# Side-chain swaps in a minibinder against an IrrE N-terminal-like domain-containing protein

The target is an IrrE N-terminal-like domain-containing protein from Bifidobacterium.

Target sequence: MTPTRAHDLPVLRGLSYGAMRHVVDNLDIEVRSAILPHGYYGLYDDVRKLILIHRNMTYTMKRCTLAHELIHWVYGDNTCRGTMGARMEHRTRRETATLLLDPVEYASAENIYEGDAALIALELDVTEQVVKDYQALVLDRRQYV

Starting binder sequence: VLDDEANAKTPEDREYARRDAPNEVRVTEAAILRLLRNGQIWPSAEGGKTSDEQIAELERKLA

Predicted structure:
Amino acid sequence: MTPTRAHDLPVLRGLSYGAMRHVVDNLDIEVRSAILPHGYYGLYDDVRKLILIHRNMTYTMKRCTLAHELIHWVYGDNTCRGTMGARMEHRTRRETATLLLDPVEYASAENIYEGDAALIALELDVTEQVVKDYQALVLDRRQYV
Amino acid sequence: VLDDEANAKTPEDREYARRDAPNEVRVTEAAILRLLRNGQIWPSAEGGKTSDEQIAELERKLA
Repeated sequence: MTPTRAHDLPVLRGLSYGAMRHVVDNLDIEVRSAILPHGYYGLYDDVRKLILIHRNMTYTMKRCTLAHELIHWVYGDNTCRGTMGARMEHRTRRETATLLLDPVEYASAENIYEGDAALIALELDVTEQVVKDYQALVLDRRQYV
Repeated sequence: VLDDEANAKTPEDREYARRDAPNEVRVTEAAILRLLRNGQIWPSAEGGKTSDEQIAELERKLA
């Protein structure tokens, strides 16, 4: 089955990178390991329906990167440039954070670590960027910004 | 050269580390720039840069 929205993806929260790859093997998208230039974590190629994940990253980074690129695939994002591309990337960051973080577990970690994104990220096994995206794009949206 | 296998924490991580090694690809900055200019790829990069910002940086670096 090919999902048409991020919430139609199989549940990925809590899976190791390898378990995520196993789930992805049942989807119409190919994932490969790659050596990418410095500063690049992964990429989605809409023409080839291919995801590349940089080899030299932690498994936490690989998980979060794979989830991010899978969301581009789900929406069929095929233009990365301009205002349209920026909107697609913003949506993707918001939905990655929603996919990987359980609101109840997040609230518990936030209370314990007093909103410290790095400590919350360690506790919930996601990148600091995913936590920051959740704070800014999921929680702060409720404030009209 | 398979540091992923040595660092794997689960059986599935080890499985994909082994599976990935013979199929690994190397991608250059020039290739990323070309593919970004065509709008073909969505890279995830340090710092959350937009694709247009990445293009500008790569053009400057490779000029």

All structures and binding outcomes here are computed predictions, not experimental measurements.

## 1. p.Glu12Asp/p.Trp42Pro

The variant p.Glu12Asp/p.Trp42Pro is expected to leave affinity about the same, so the starting binder remains the working design. In the binder's first helix, Asp12 trades contact with target Ala19 for a hydrogen bond to His22. In the binder's strand, Trp42 pairs with the backbone of target Tyr44 and covers a patch including His72, Met88 and Glu89. Proline, which has no backbone NH to donate, touches only target Cys80. Binder Ile41 newly reaches target His72 and Asp77, which may offset the loss.

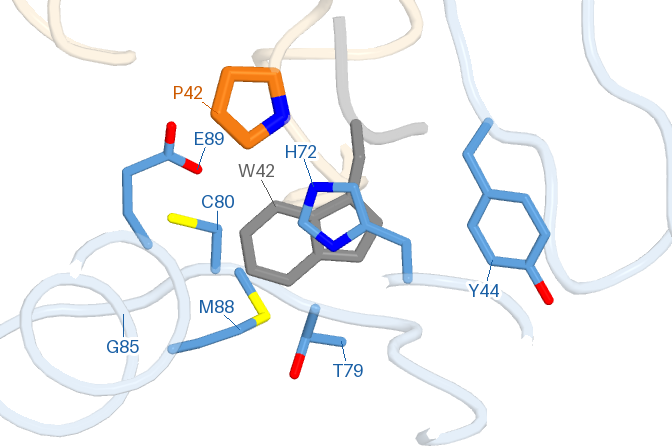
The p.Trp42Pro swap, with the old side chain in gray, the new one in orange and target residues including Tyr44, His72 and Cys80 in blue. Here and below, any dashes link polar atoms that lie close in one sampled model; the discussion ignores those that don't recur across predictions.

## 2. p.Tyr16Trp

The swap p.Tyr16Trp is expected to enhance affinity and enters the working design. Both rings extend from the binder's first helix to lie against target Gly18, Arg21, His22 and Asp25. Tyrosine hydrogen-bonds to Asp25 and the His22 backbone, whereas tryptophan bonds to His22 and the Gly18 backbone. The broader indole probably covers this face of the target helix more fully.

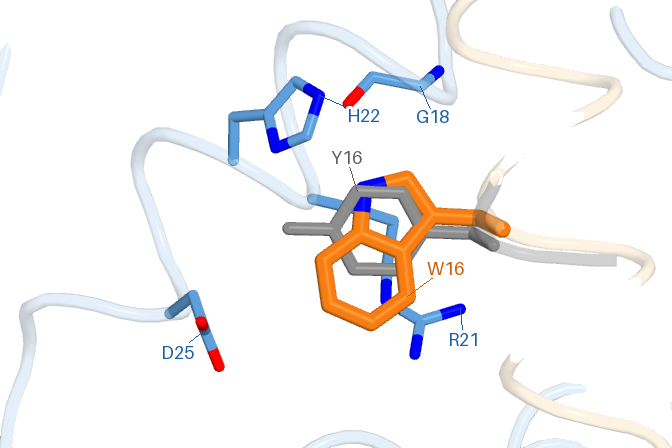
The p.Tyr16Trp swap beside target Gly18, Arg21, His22 and Asp25.

## 3. p.Asn23Arg

No appreciable change in affinity is expected from p.Asn23Arg, and it is not kept. The backbone of Asn23, in the binder's first helix, hydrogen-bonds to target Arg32. Arginine loses that bond and brings like charges together, a cost that its flexible side chain may limit.

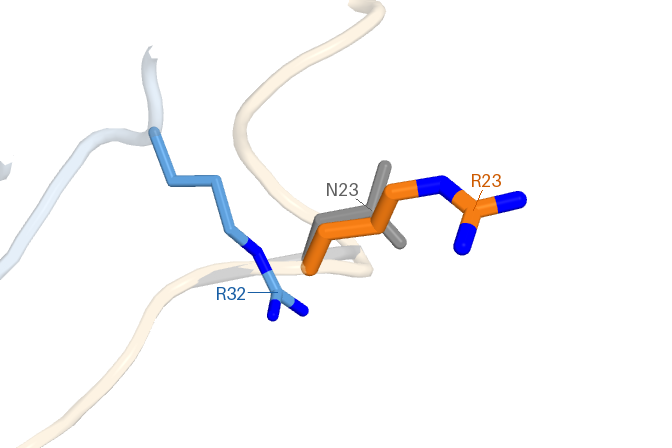
The p.Asn23Arg swap near target Arg32.

## 4. p.Glu12Asp

On its own, p.Glu12Asp is expected to preserve affinity, and the working design retains Glu12. Either acid rests against target Gly18 and His22, and the shorter aspartate adds a hydrogen bond to His22. That bond may do little more than replace one to water.

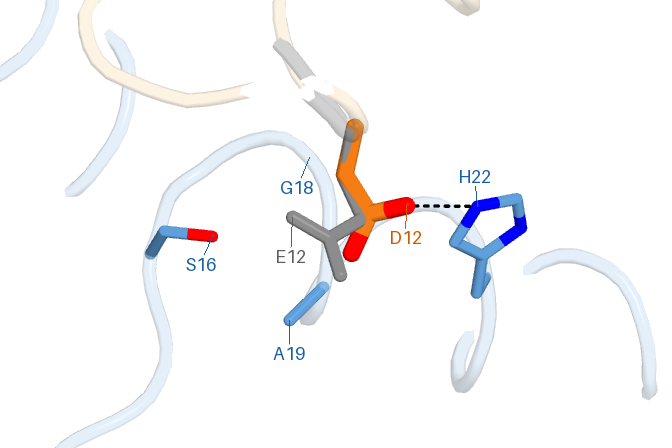
The p.Glu12Asp swap with target Ser16, Gly18, Ala19 and His22.

## 5. p.Lys9Gln

Affinity is expected to hold steady with p.Lys9Gln, which is set aside. Binder loop residue Lys9 touches target Tyr59, hydrogen-bonds to Thr60 and forms a salt bridge with Asp125. Neutral glutamine keeps only the Tyr59 contact, suggesting that lysine's polar interactions add little here.

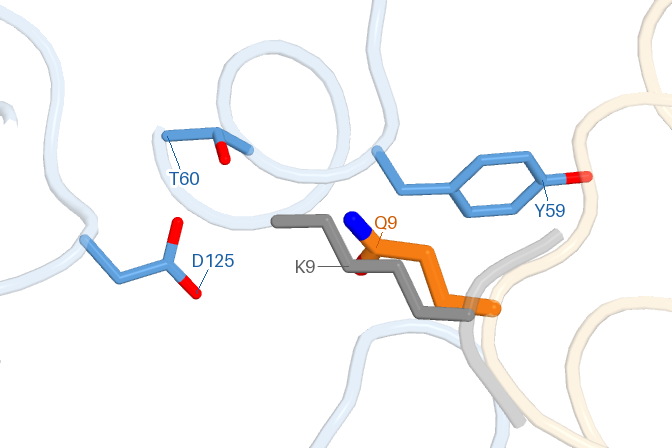
The p.Lys9Gln swap with target Tyr59, Thr60 and Asp125.

## 6. p.Val1Asp

The variant p.Val1Asp is expected to bind about as tightly as the working design and is not adopted. At the binder's N-terminus, valine only grazes target Arg55, while aspartate hydrogen-bonds to target Asn56. Binder Leu2 also meets Asn56, but binder Glu24 loses its bond to target Ser33, so gains and losses may cancel.

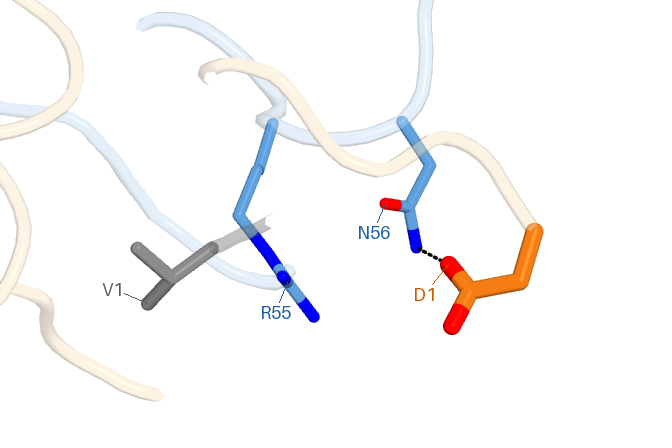
The p.Val1Asp swap near target Arg55 and Asn56, with the old binder laid onto the new pose.

## 7. p.Glu24Asp/p.Ile41Phe

Together, p.Glu24Asp/p.Ile41Phe are expected to reduce affinity, and both are dropped. Shortening binder loop residue 24 preserves its salt bridge to target Arg55 but removes a hydrogen bond to Ser33 and contact with Ala34 and Ile35. In the binder's strand, Phe41 still meets target Asp45 but loses isoleucine's contact with Leu43 and its backbone bonds to Thr79. A β-branched side chain may seat this strand better than a ring, although either swap could be responsible.

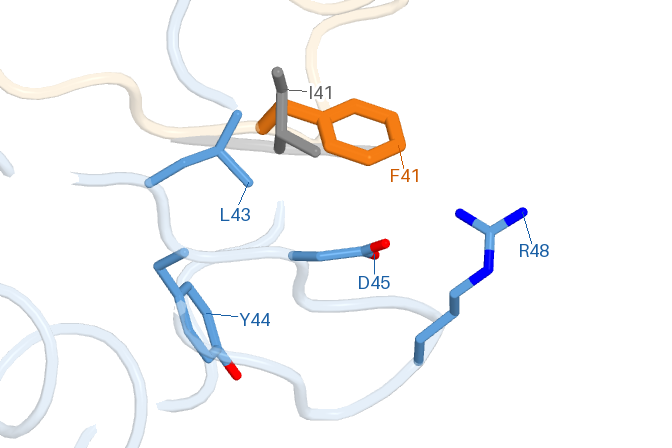
The p.Ile41Phe swap among target Leu43, Tyr44, Asp45 and Arg48.

## 8. p.Glu24Leu

With p.Glu24Leu, expected affinity is essentially unchanged, and Glu24 stays. Leucine lies against target Ser33 and Arg55 without glutamate's hydrogen bond or salt bridge, while binder Asp4 picks up a salt bridge to Arg55. A charge at binder position 24 thus appears dispensable, perhaps because another acid can stand in.

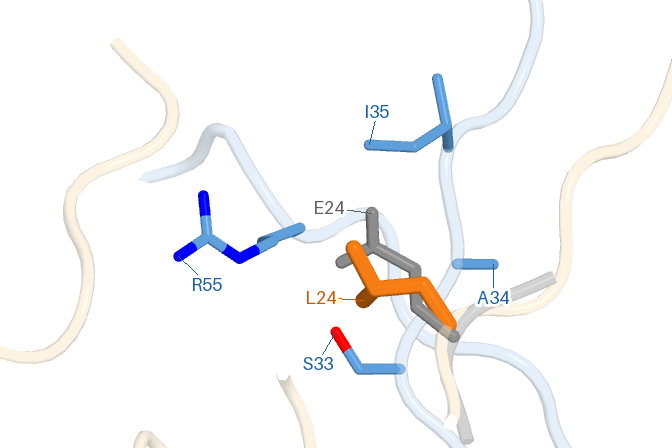
The p.Glu24Leu swap with target Ser33, Ala34, Ile35 and Arg55.

## 9. p.Ala8Met/p.Ser44Asn

The pair p.Ala8Met/p.Ser44Asn is expected neither to enhance nor to reduce affinity, and is not carried forward. In the binder's opening loop, Met8 touches target Tyr59 as alanine does, though binder Asp4 loses its backbone bond to that tyrosine. In the binder's strand, Asn44 exchanges serine's hydrogen bond to target Glu69 for packing against Tyr41, Gly42 and His68. Its backbone pairing with Tyr41 and Gly42 survives, which may explain the tolerance.

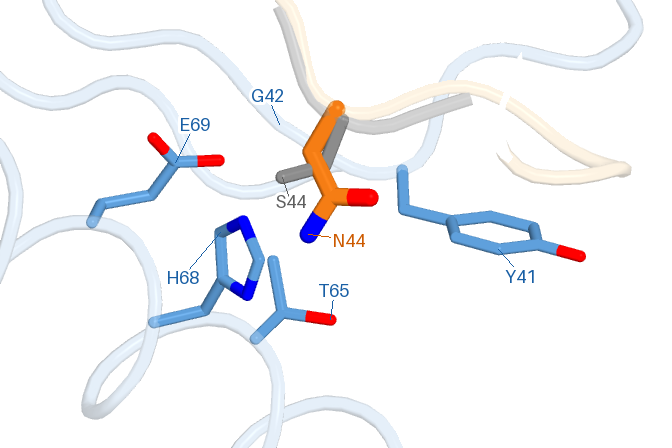
The p.Ser44Asn swap with target Tyr41, Gly42, His68 and Glu69.

## 10. p.Ala8Trp/p.Asp20Thr

The variant p.Ala8Trp/p.Asp20Thr is expected to reduce affinity sharply and is discarded. Binder residue 8 leaves target Tyr59 for Tyr17, Gly18 and Arg21, and binder Asp4 loses its contacts with target Arg55 and Lys62, suggesting that the bulky ring displaces the loop. In the binder's first helix, Thr20 offers target Arg21 a hydrogen bond in place of aspartate's salt bridge and no longer touches Ser33. The loop shift, the lost charge pair or both could account for the decline.

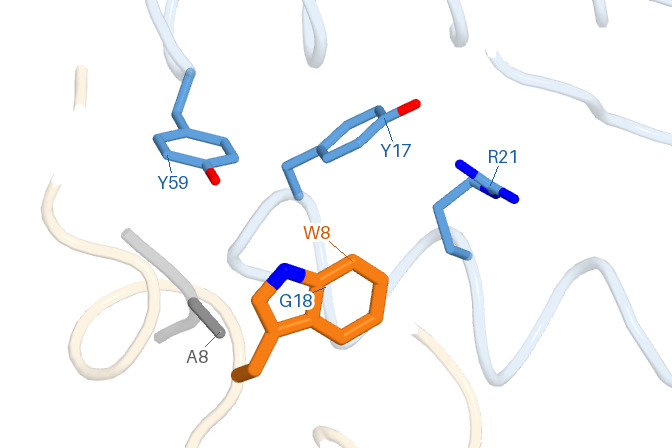
The p.Ala8Trp swap with target Tyr17, Gly18, Arg21 and Tyr59, the old binder superimposed on the new pose.

## 11. p.Asp52Glu

Little difference in affinity is expected for p.Asp52Glu, so the working design keeps Asp52. From the binder's third helix, both acids form a salt bridge with target Arg81. The longer glutamate loses a hydrogen bond to the target Gly82 backbone, while the backbone of binder Arg37 gains one to Arg81. The preserved charge pair may matter more than side-chain length.

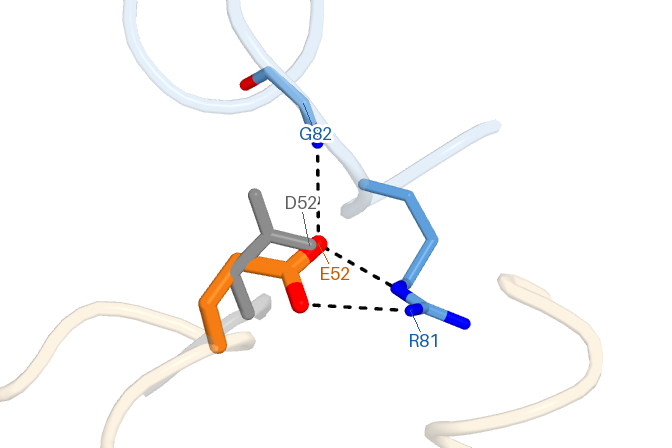
The p.Asp52Glu swap beside target Arg81 and Gly82.

## 12. p.Glu12Asp/p.Leu58Phe

The combination p.Glu12Asp/p.Leu58Phe is expected to reduce affinity greatly, and neither swap is kept. Binder Asp12 makes the same contacts as in variant 4, where it is neutral, which implicates Phe58, alone or in combination. In the binder's third helix, Leu58 only brushes target Tyr40, whereas Phe58 and binder Gln54 both settle against it. These added contacts do not explain the loss.

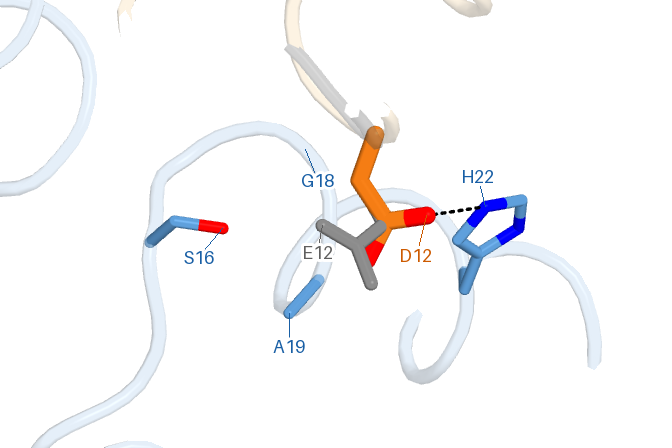
The p.Glu12Asp swap near target Ser16, Gly18, Ala19 and His22.

## 13. p.Trp42Asn

The swap p.Trp42Asn is expected to enhance affinity and joins the working design. Binder Trp42 spreads across target His72, Asp77, Asn78, Gly85, Met88 and Glu89. Asparagine gives up most of that surface but retains the backbone pairing with target Tyr44 and the hydrogen bond to His72, and adds a bond to the Asn78 backbone. The backbones of binder Gly39 and Gln40 also gain bonds to target Thr79.

Since proline is tolerated in variant 1, the large ring seems unnecessary. Asparagine may do better because it supports a hydrogen-bond network that proline cannot.

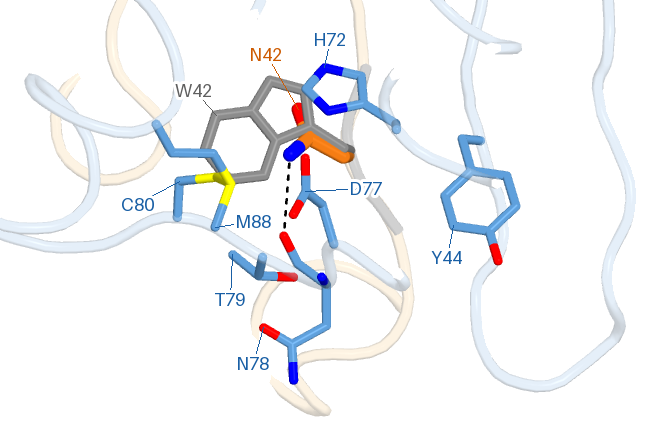
The p.Trp42Asn swap among target Tyr44, His72, Asn78, Thr79 and Met88.

## 14. p.Pro43Gln

Introducing p.Pro43Gln is expected to reduce affinity, so Pro43 remains. Both residues contact target Tyr40 from the binder's strand, and nearby binder residues even gain contacts, so the interface offers no clear cause. Proline's ring may help hold the backbone in its bound shape.

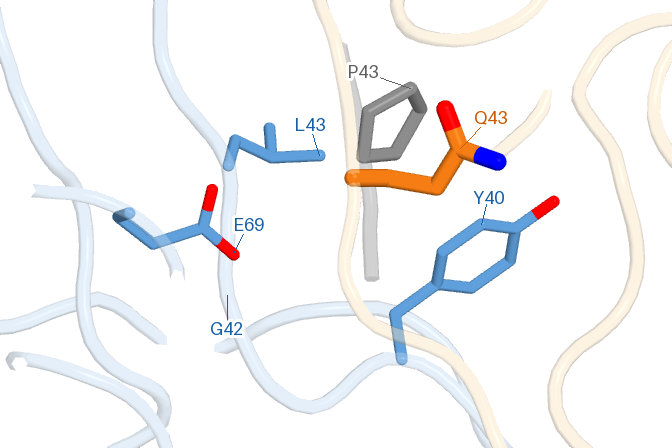
The p.Pro43Gln swap with target Tyr40, Gly42, Leu43 and Glu69.

## 15. p.Asp4Pro/p.Lys9Arg

The variant p.Asp4Pro/p.Lys9Arg is expected to enhance affinity and becomes the working design. In the binder's opening loop, Pro4 gives up the salt bridge to target Lys62 but keeps the Arg55 contact and the backbone bond to Tyr59. Binder Lys9 has no persistent partner at this stage, whereas Arg9 lies against target Tyr59, hydrogen-bonds to Thr60 and pairs with Asp125, despite the nearby positive charge of Arg63.

Binder Leu2 and Asp3 gain contacts with target Met57 and Arg55, respectively, while binder Glu24 and Val25 lose some along target residues 33 to 35. Proline may stiffen the loop and arginine may anchor it, but neither swap is tested alone.

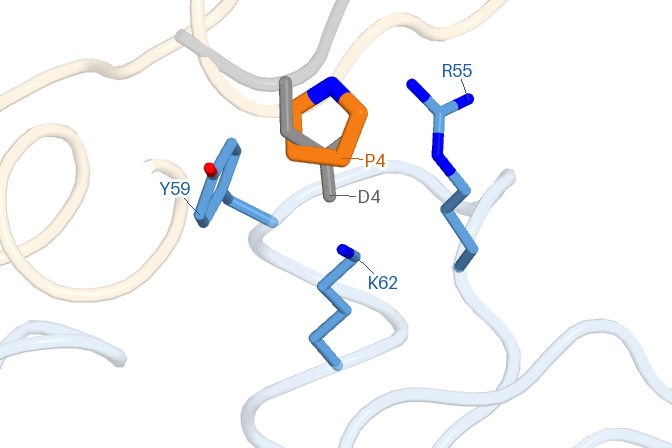
The p.Asp4Pro swap with target Arg55, Tyr59 and Lys62.

## 16. p.Glu12Met/p.Leu58Phe

Reduced affinity is expected from p.Glu12Met/p.Leu58Phe, and the working design stands. Binder Met12 adds target Ala19 to glutamate's contacts with Gly18 and His22, but binder Trp16 loses its hydrogen bond to His22. Binder Phe58 again meets target Tyr40 more fully than leucine does. Its presence in both this variant and variant 12 suggests that the ring is poorly accommodated, though methionine may contribute here.

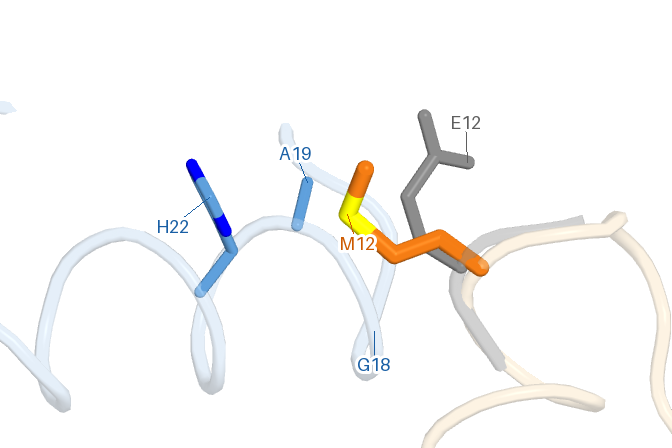
The p.Glu12Met swap beside target Gly18, Ala19 and His22.

## 17. p.Gly39Met

The swap p.Gly39Met is expected to leave affinity much as it is and is not retained. In the loop before the binder's strand, Gly39 pairs with the backbone of target Thr79. Methionine instead makes a backbone bond to target Asn78 and rests against Thr79, as does binder Leu36, apparently an even exchange.

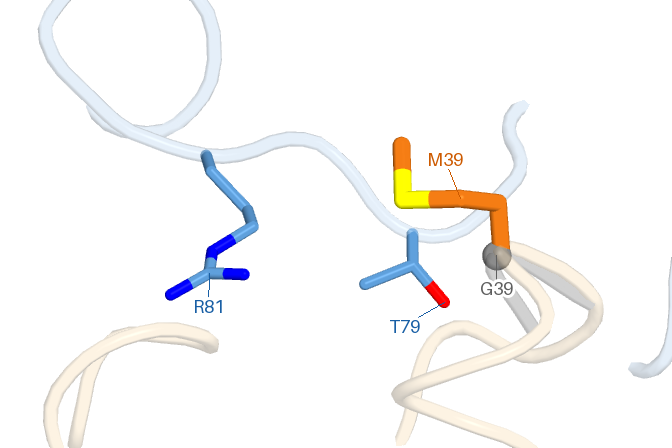
The p.Gly39Met swap near target Thr79 and Arg81.

## The final design and what the predictions favor

The best design carries p.Asp4Pro/p.Lys9Arg/p.Tyr16Trp/p.Trp42Asn. Together these swaps are expected to enhance affinity greatly over the start, and the interface is predicted with confidence.

Final binder sequence: VLDPEANARTPEDREWARRDAPNEVRVTEAAILRLLRNGQINPSAEGGKTSDEQIAELERKLA

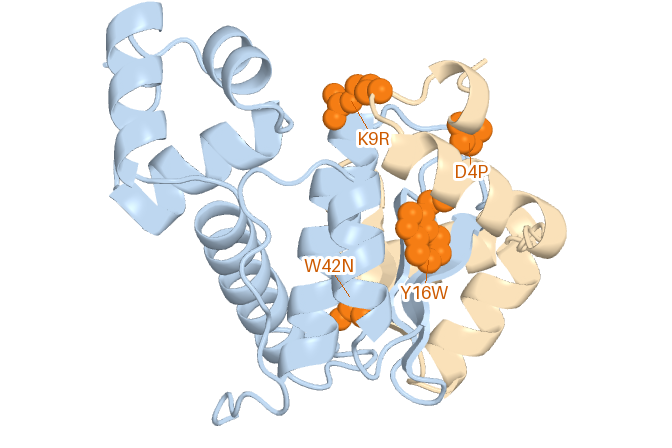
The whole final complex, with the target in pale blue, the binder in pale orange and side chains that differ from the start as orange spheres.

The predictions favor a binder whose residues 39 to 46 form backbone bonds with target residues 39 to 46 and the loop at Asn78 and Thr79. Within that binder segment, they prefer a small, polar asparagine at 42 and a rigid proline at 43, with weaker evidence for isoleucine at 41. Against the target helix bearing Gly18 and His22, they favor a broad aromatic side chain at binder position 16. In the binder's opening loop, Pro4 and Arg9 are favored as a pair, engaging the surface around target Tyr59 and Asp125. Binder acids at 20 and 52 remain paired with target Arg21 and Arg81, and the backbones of binder Val25 and Val27 hold target Ile35.

The predictions disfavor glutamine at binder position 43, probably phenylalanine at 58, and the combinations p.Ala8Trp/p.Asp20Thr and p.Glu24Asp/p.Ile41Phe. The single swaps tried at binder positions 1, 9, 12, 23, 24, 39 and 52 make little difference. Added contact alone is a poor guide to predicted affinity: a larger ring suits the target's helical face, while a smaller hydrogen-bonding side chain suits the site beside target His72.